Designing an antibody against a helix-turn-helix DNA binding domain protein

The target is a helix-turn-helix DNA binding domain protein: MHLPGTPGPTLIDIYSALTLEERDALVPHLIGDTSADWLASILRIHGHDVSATTIRTYRRSLRQEGGSSERAA

The starting antibody Fv, with each chain numbered sequentially (H: for heavy, L: for light, no prefix for the target): VH: QVQLVQSGAEVKKPGASVKVSCKASGYTFTSDAIHWVRQAPGQGLEWMGRINRRRDNPKYAPRLQDRVTMTRDTSTSTVYMELSSLRSEDTAVYYCARWTLTGDNYWGQGTTVTVSS VL: DVVMTQSPLSLPVTLGQPASISCKSSQSYSDDDGDILINWFQQRPGQSPRRLIYWVSNRDSGVPDRFSGSGSGTDFTLKISRVEAEDVGVYYCMQYLGTTITFGQGTRLEIK

Predicted structure:
């Protein structure tokens, strides 16, 4: 299993270092609504150097790859 | 199976230093963070800091950063927490703990440090 | 400093009755990116703490299903559906912030 879309090298490296359990728990939060600042904080405390900007950039790339225009909700 | 075994109780005078050890046994997964948490009598938990892989410097709670040093001896799978310039309010049980991002939840048995004149 | 405020600080409960513990963070994220996820720890009398709940609602291995966590934003709750004698102890919420960790001040659960 891999990260969806086209993640940058930092997220690929982090994902590669995680256990299967950690990947399964983390990926929904990377692509979902969990605070990017908070995710970056917990990853850094556990030895994975990443910025919130890196996470936000990845999320933007998923939106661009996953569709054209936003739907009316 | 991971176990964390800490060094024994210490009695110190104000102004001295104490160094508590925490020996890990068993296999380490991808995360190797060891946290230090202390608890003064009748009080709650206070995070002191953590030490990670060799490349990453330890991180300390701002209140303690001038007095705490955490080190690691990989040859013995042991981490150390040293607290200097001890005061009576440093009397506490000192725990080492490992919890990974989403798994593993291991705590040492605690080390009582008593600071008294 | 971020403060994690728990209420109540002391919680006497009759065996078999539910218990509810609140944890509130003093700060929210300024960028409105989304939710903060917190952990809950338990410390039984004379024992080391242990994590019960990670990331708001996930029970650690071996934690009975009578424990549940919920919440979002800055307000979080730990519930015990039916308190048993082994549940006596102090419960702490915990949050990661920046490069540090902050615990709540604790809630002492006692049997009436």
């Amino acid at each position: 299993m891999h990260l969806p879309g086209t993640p940058g090298p930092t997220l690929i490296d982090i994902y590669s270092a995680l256990t299967l359990e950690e990947r399964d728990a983390l990926v929904p939060h990377l692509i979902g609504d969990t605070s990017a600042d908070w995710l970056a904080s917990i990853l850094r405390i556990h030895g994975h150097d990443v910025s919130a900007t890196t996470i936000r950039t990845y999320r933007r790339s998923l939106r661009q790859e996953g569709g054209s225009s936003e739907r009316a909700a | 199976q991971v176990q964390l075994v800490q060094s024994g109780a210490e009695v110190k005078k104000p102004g001295a230093s104490v160094k508590v050890s925490c020996k890990a046994s068993g296999y380490t997964f991808t995360s190797d963070a060891i946290h230090w948490v202390r608890q003064a009598p009748g009080q709650g938990l206070e995070w002191m800091g953590r030490i990670n892989r060799r490349r990453d410097n330890p991180k300390y709670a701002p209140r303690l950063q001038d007095r705490v040093t955490m080190t690691r001896d990989t040859s013995t799978s042991t981490v150390y927490m040293e607290l200097s310039s001890l005061r009576s309010e440093d009397t506490a049980v000192y725990y080492c703990a490992r919890w990974t991002l989403t798994g593993d939840n291991y705590w040492g048995q605690g080390t009582t440090v008593t600071v008294s004149s | 400093d971020v403060v994690m405020t728990q209420s109540p600080l002391s919680l006497p409960v009759t065996l078999g009755q539910p218990a509810s513990i609140s944890c509130k963070s003093s700060q929210s994220y300024s960028d409105d990116d989304g939710d903060i996820l917190i952990n809950w720890f338990q410390q039984r009398p004379g024992q080391s703490p242990r994590r019960l709940i990670y990331w708001v609602s996930n029970r650690d291995s071996g934690v009975p299903d009578r424990f549940s966590g919920s919440g979002s934003g800055t307000d979080f709750t730990l519930k015990i559906s039916r308190v048993e004698a082994e549940d006596v102890g102090v419960y702490y919420c915990m949050q990661y912030l920046g490069t540090t960790i902050t615990f709540g001040q604790g809630t002492r659960l006692e049997i009436k």

Every structure and binding effect described here is computed, not measured.

Q: Are H:T30→V and L:D35→I expected to increase affinity for the target?

A: No; little change is expected, so the starting design remains the parent, the one we build on. Neither residue at H:30 holds a target contact. In CDR-L1, L:I35 keeps the backbone hydrogen bond to target S35, adds one to D33 and rests against T34, without evident benefit.

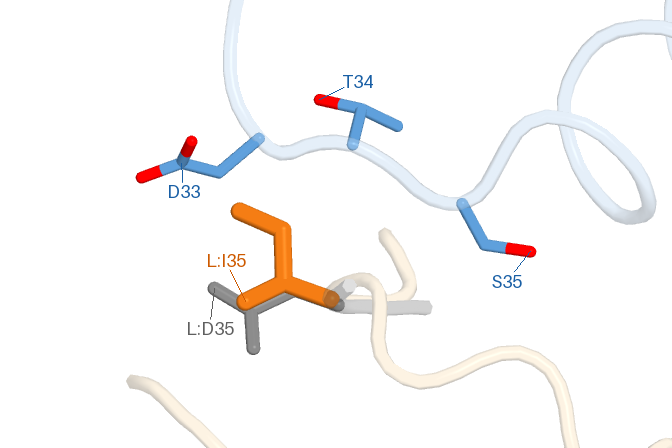
L:D35→I beside target D33, T34 and S35, with the old side chain gray, the new one orange and the target blue. These views use one predicted model apiece and draw its polar contacts as dashes; the description keeps to bonds found in a majority of the models.

Q: If we swap in L:Y29→F and L:I101→V, does the binder hold on any differently?

A: Yes, it is predicted to lose much of its hold. In the parent, L:Y29 lies against target D37 and W38, and L:I101 against I45. Only a hydroxyl and a methyl group are removed, yet the candidate cannot be placed reliably, and the cause is unclear.

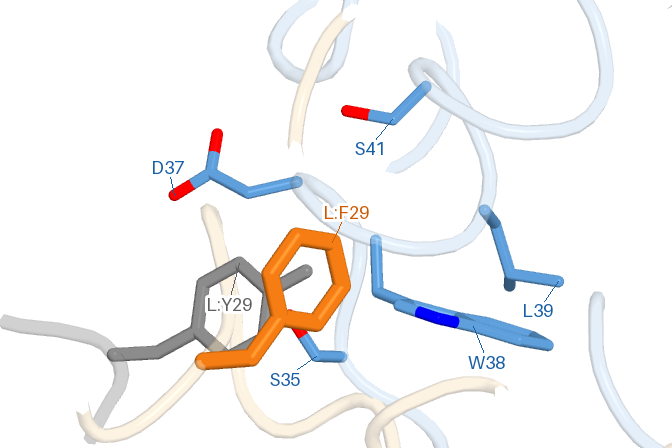
L:Y29→F laid onto the parent's pose, near target D37 and W38.

Q: Should H:L101→Q and L:G98→T go into the affinity-maturation round?

A: No; they are predicted to undermine binding badly. H:L101 in CDR-H3 normally nestles against target E22, I42 and H46, while the backbone of L:G98 in CDR-L3 hydrogen-bonds to S41. No dependable pose emerges. Glutamine may be too polar for its patch, or threonine too bulky.

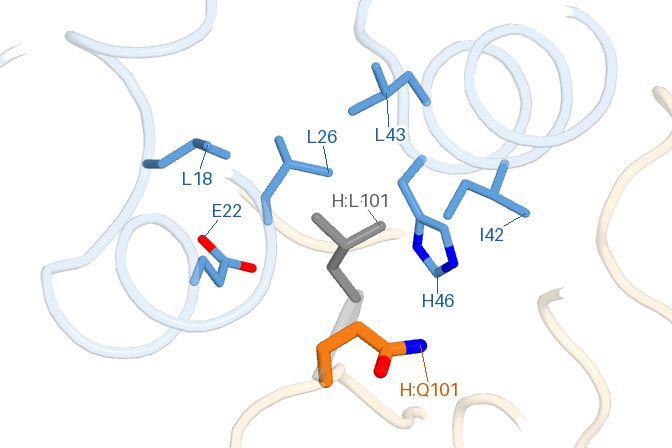
H:L101→Q laid onto the parent's pose, near target E22, I42 and H46.

Q: Does L:T99→D tend to improve or spoil binding?

A: It is predicted to improve it, and this candidate becomes the parent. The CDR-L3 threonine only grazes target I45, whereas aspartate forms a salt bridge with R44. Other packing shifts too, but pairing opposite charges is the likeliest source of the gain.

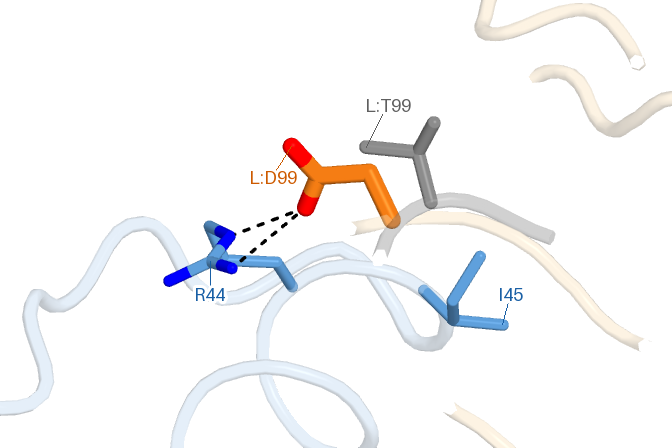
L:T99→D beside target R44 and I45.

Q: For binding, is L:D33→K with L:G34→S an upgrade or a downgrade?

A: A predicted downgrade. Neither CDR-L1 position has a firm contact before or after, but nearby L:D35 and L:L37 lose their backbone hydrogen bonds to target S35 and W38. Reversing a charge or replacing a flexible glycine may unsettle the loop.

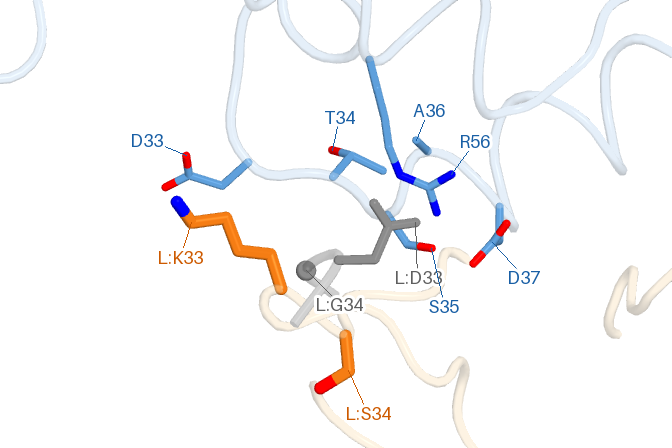
L:D33→K and L:G34→S near target D33 through D37 and R56.

Q: Would H:W99→N bind more weakly than the parent, or more strongly?

A: Far more weakly, the prediction says. This CDR-H3 tryptophan presses on target H46 and hydrogen-bonds to it through its backbone. With asparagine there is no trustworthy pose, suggesting that the large ring is needed for packing or for supporting the loop.

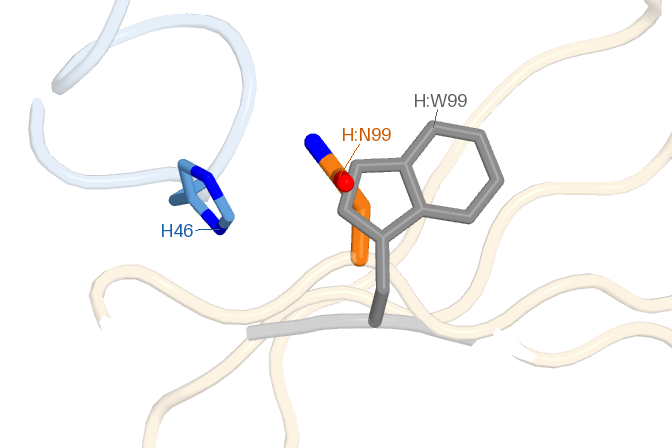
H:W99→N beside target H46.

Q: Are H:T100→R and L:G34→A expected to raise affinity?

A: No; no real change is expected, and the parent stays. Where threonine only brushes target E22, arginine packs against it and forms a salt bridge. L:A34 remains as peripheral as glycine, but L:L37 loses its hydrogen bond to target W38. A gain and a loss may be cancelling.

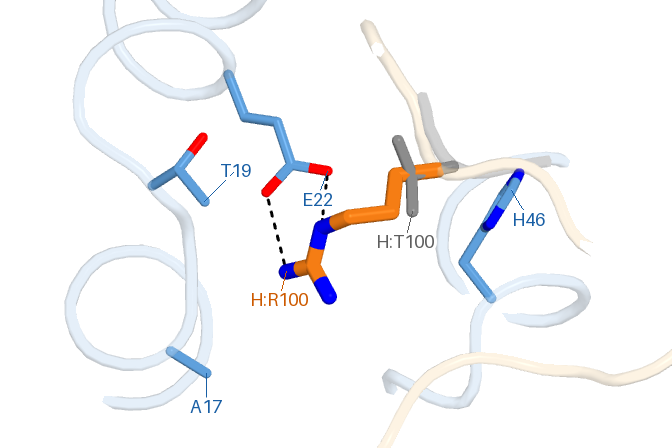
H:T100→R near target A17, T19, E22 and H46.

Q: With L:L37→I and L:I101→V swapped in, does the binder's grip change?

A: Yes, the modelled grip loosens. L:L37 touches target H29, T34 and W38, while isoleucine keeps only T34 and loses the backbone bond to W38. Branching closer to the backbone may fit poorly here, though valine also gives up L:I101's faint contact with target I45.

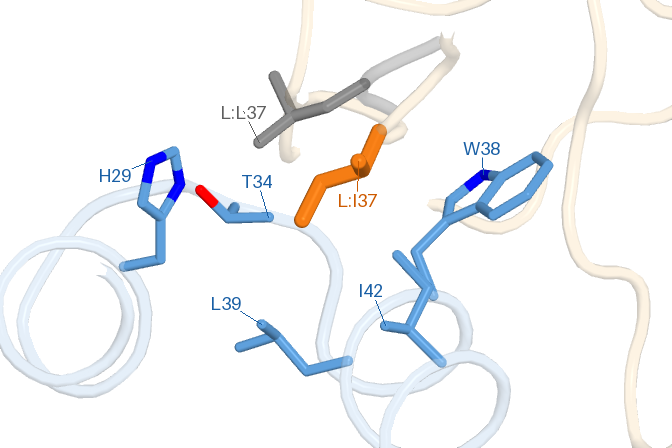
L:L37→I near target H29, T34 and W38.

Q: Do L:Y54→N and L:W55→I belong in the maturation round?

A: No; predicted binding falls sharply, leaving no credible pose. Framework residue L:Y54 hardly reaches target E21, but L:W55 in CDR-L2 spans A25, L26, H29, W38 and I42. Isoleucine probably cannot cover so broad a surface, although the pair does not isolate that effect.

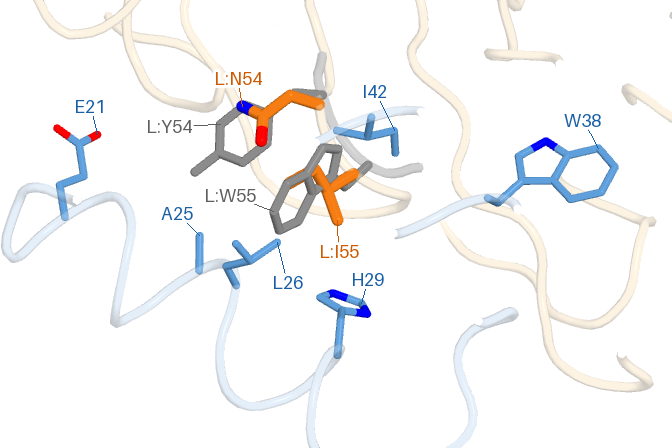
L:Y54→N and L:W55→I near target E21, A25, L26, H29, W38 and I42.

Q: Does L:Y96→M tend to help or harm binding?

A: Neither, by the prediction, so the tyrosine stays. Methionine preserves this CDR-L3 position's packing against target I42, I45 and H46. It loses the W38 contact and the hydrogen bond to H46, but gains a backbone bond to S41. Hydrophobic bulk may matter more here than the hydroxyl.

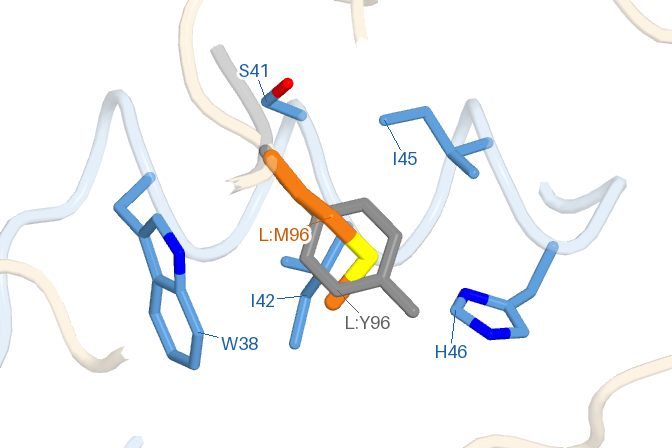
L:Y96→M among target W38, S41, I42, I45 and H46.

Q: Is L:Y29→H with L:G34→E a step up or down for binding?

A: A step down is predicted. Glutamate reaches further than glycine, touching target S35 and hydrogen-bonding to the A36 backbone. Histidine, however, trades tyrosine's packing against target D37 and W38 for a glancing touch on D37, a loss that may outweigh the new contacts.

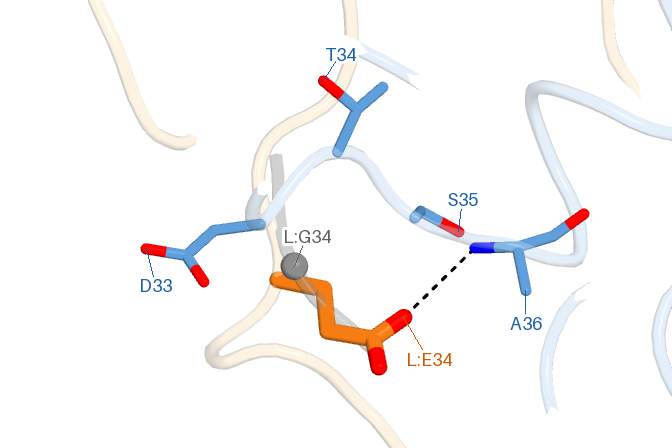
L:G34→E beside target D33, T34, S35 and A36.

Q: Would H:N57→T with H:T100→R bind more weakly or more strongly than the parent?

A: More strongly, as modelled, and both changes are carried forward. Arginine again turns a marginal contact into a salt bridge with target E22, and now also hydrogen-bonds to the A17 backbone. H:57 in CDR-H2 has no lasting contact either way. Arginine is the plausible contributor, but its earlier pairing was neutral, so the accompanying change may matter.

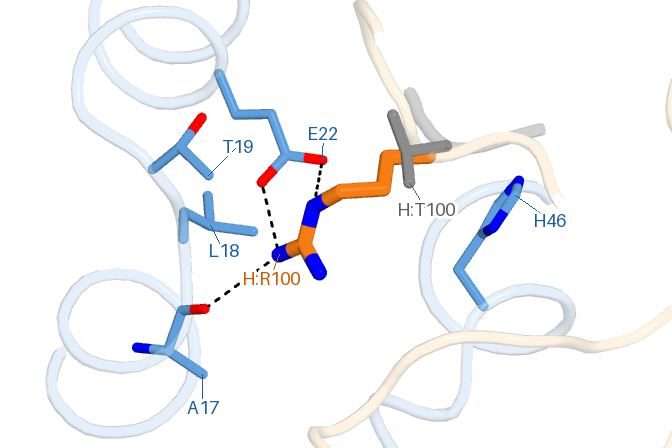
H:T100→R near target A17, L18 and E22.

Q: Should we expect higher affinity from H:R54→K and L:D33→E?

A: No; about the same is expected, and neither is kept. Both preserve charge, and H:54 has no stable contact before or after. Glutamate loses L:D33's salt bridge to target R56, hinting that this bridge contributes little.

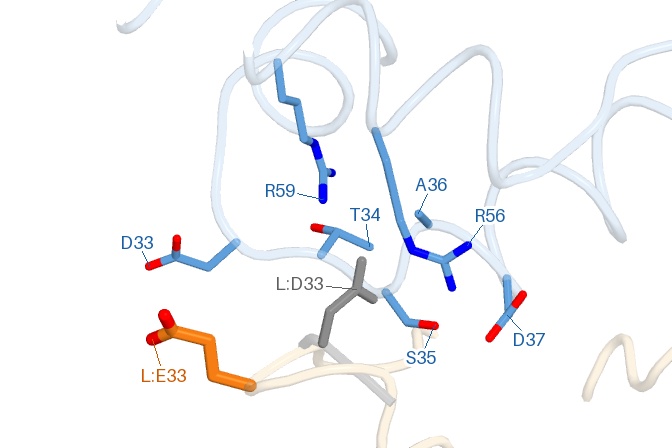
L:D33→E near target S35, D37, R56 and R59.

Q: If we swap in H:S31→N and L:L97→F, does the binder hold the target any differently?

A: Yes, it is predicted to hold on better, and this becomes the parent. H:N31 in CDR-H1 loses serine's slight contacts with target A17 and H46, while L:F97 in CDR-L3 skims S41 just as leucine does. The contacts do not explain the gain.

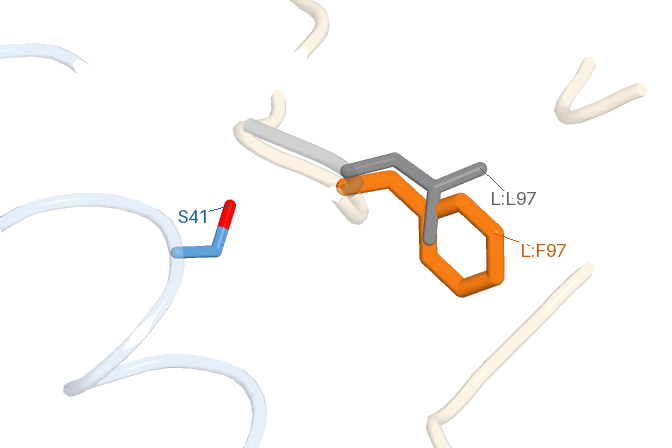
L:L97→F beside target S41.

Q: Should H:W99→S and L:G98→Q join the maturation round?

A: No; computed binding suffers greatly. Serine scarcely reaches target H46, where tryptophan packs, and glutamine loses glycine's backbone bond to S41. H:R100 also lets go of target A17. Either change could be responsible, though the result echoes the earlier loss of this tryptophan.

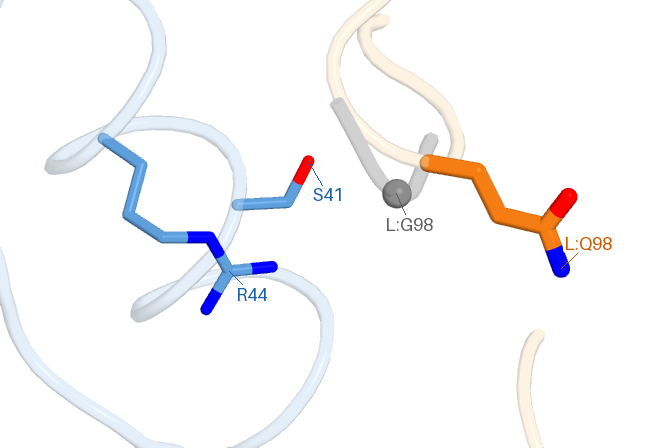
L:G98→Q beside target S41 and R44.

Q: Does L:D33→E alone tend to improve or spoil binding?

A: It is predicted to do neither, so aspartate stays. Glutamate gives up the contact with target S35 and the R56 salt bridge, but also escapes the like charge of D37. Attraction and repulsion may roughly balance here.

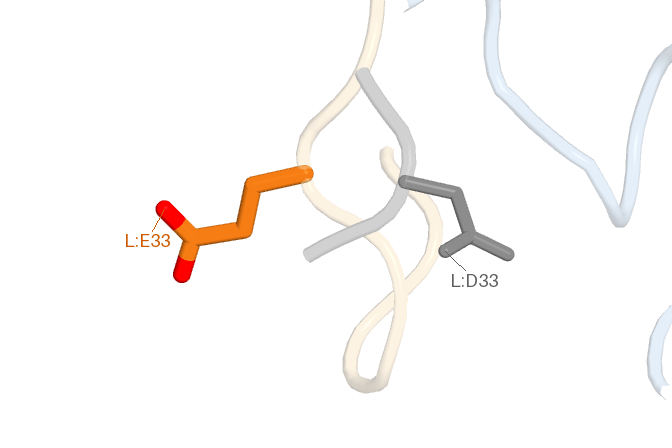
L:D33→E with the parent laid onto the new pose and no target residue near enough to draw.

Q: For binding, is H:L101→Y with L:W55→T an upgrade or a downgrade?

A: A large predicted downgrade, with no reliable pose. The parent's leucine fits among target L18, E22, I42 and H46, and its tryptophan covers the neighbouring patch around W38. Tyrosine may crowd the first site, or threonine may leave the second bare.

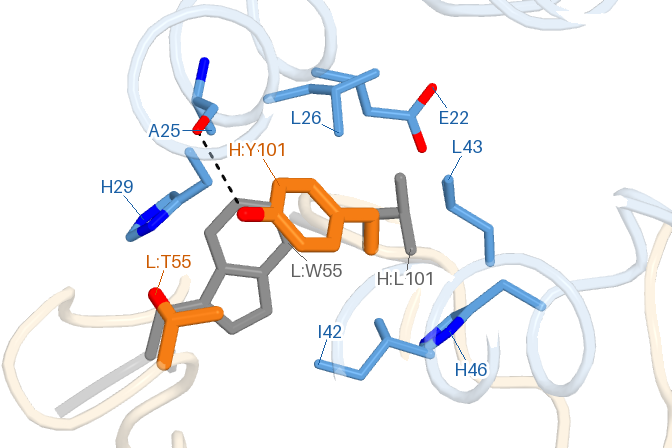
H:L101→Y and L:W55→T near target E22, A25, H29, I42 and H46.

The best design overall carries H:S31→N, H:N57→T, H:T100→R, L:L97→F and L:T99→D, and is predicted to bind far better than the start: VH: QVQLVQSGAEVKKPGASVKVSCKASGYTFTNDAIHWVRQAPGQGLEWMGRINRRRDTPKYAPRLQDRVTMTRDTSTSTVYMELSSLRSEDTAVYYCARWRLTGDNYWGQGTTVTVSS VL: DVVMTQSPLSLPVTLGQPASISCKSSQSYSDDDGDILINWFQQRPGQSPRRLIYWVSNRDSGVPDRFSGSGSGTDFTLKISRVEAEDVGVYYCMQYFGDTITFGQGTRLEIK

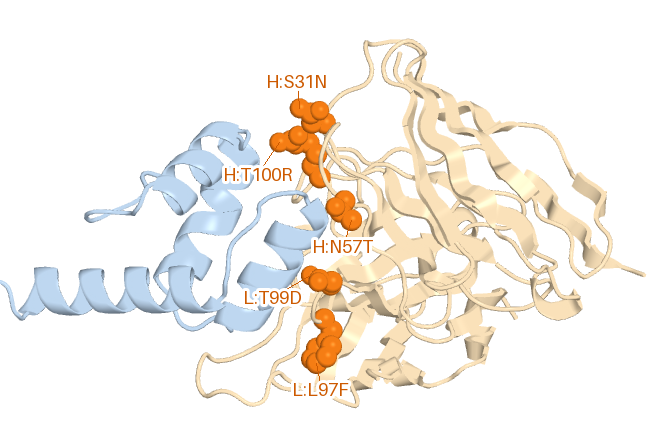
The final complex, with the target pale blue, the binder pale orange and the changed side chains as orange spheres.

What does this target want? The predictions favor large hydrophobic side chains over its helical surface around W38, I42, I45 and H46: tryptophan at H:99 and L:55, leucine at H:101 and L:37, tyrosine at L:29, and tyrosine or methionine at L:96. Of these, only H:99 and L:96 were changed alone, so the other preferences are less certain.

Around that core, the predictions favor complementary charges, with aspartate at L:99 facing target R44 and, more tentatively, arginine at H:100 facing E22. The bridge to target R56 looks dispensable. They also favor keeping glycine at L:98, whose backbone bonds to target S41, and the CDR-L1 backbone bonds to S35 and W38. They count against shrinking either tryptophan, reshaping the leucines or making the core polar, and extra contacts alone are no guarantee of better predicted binding.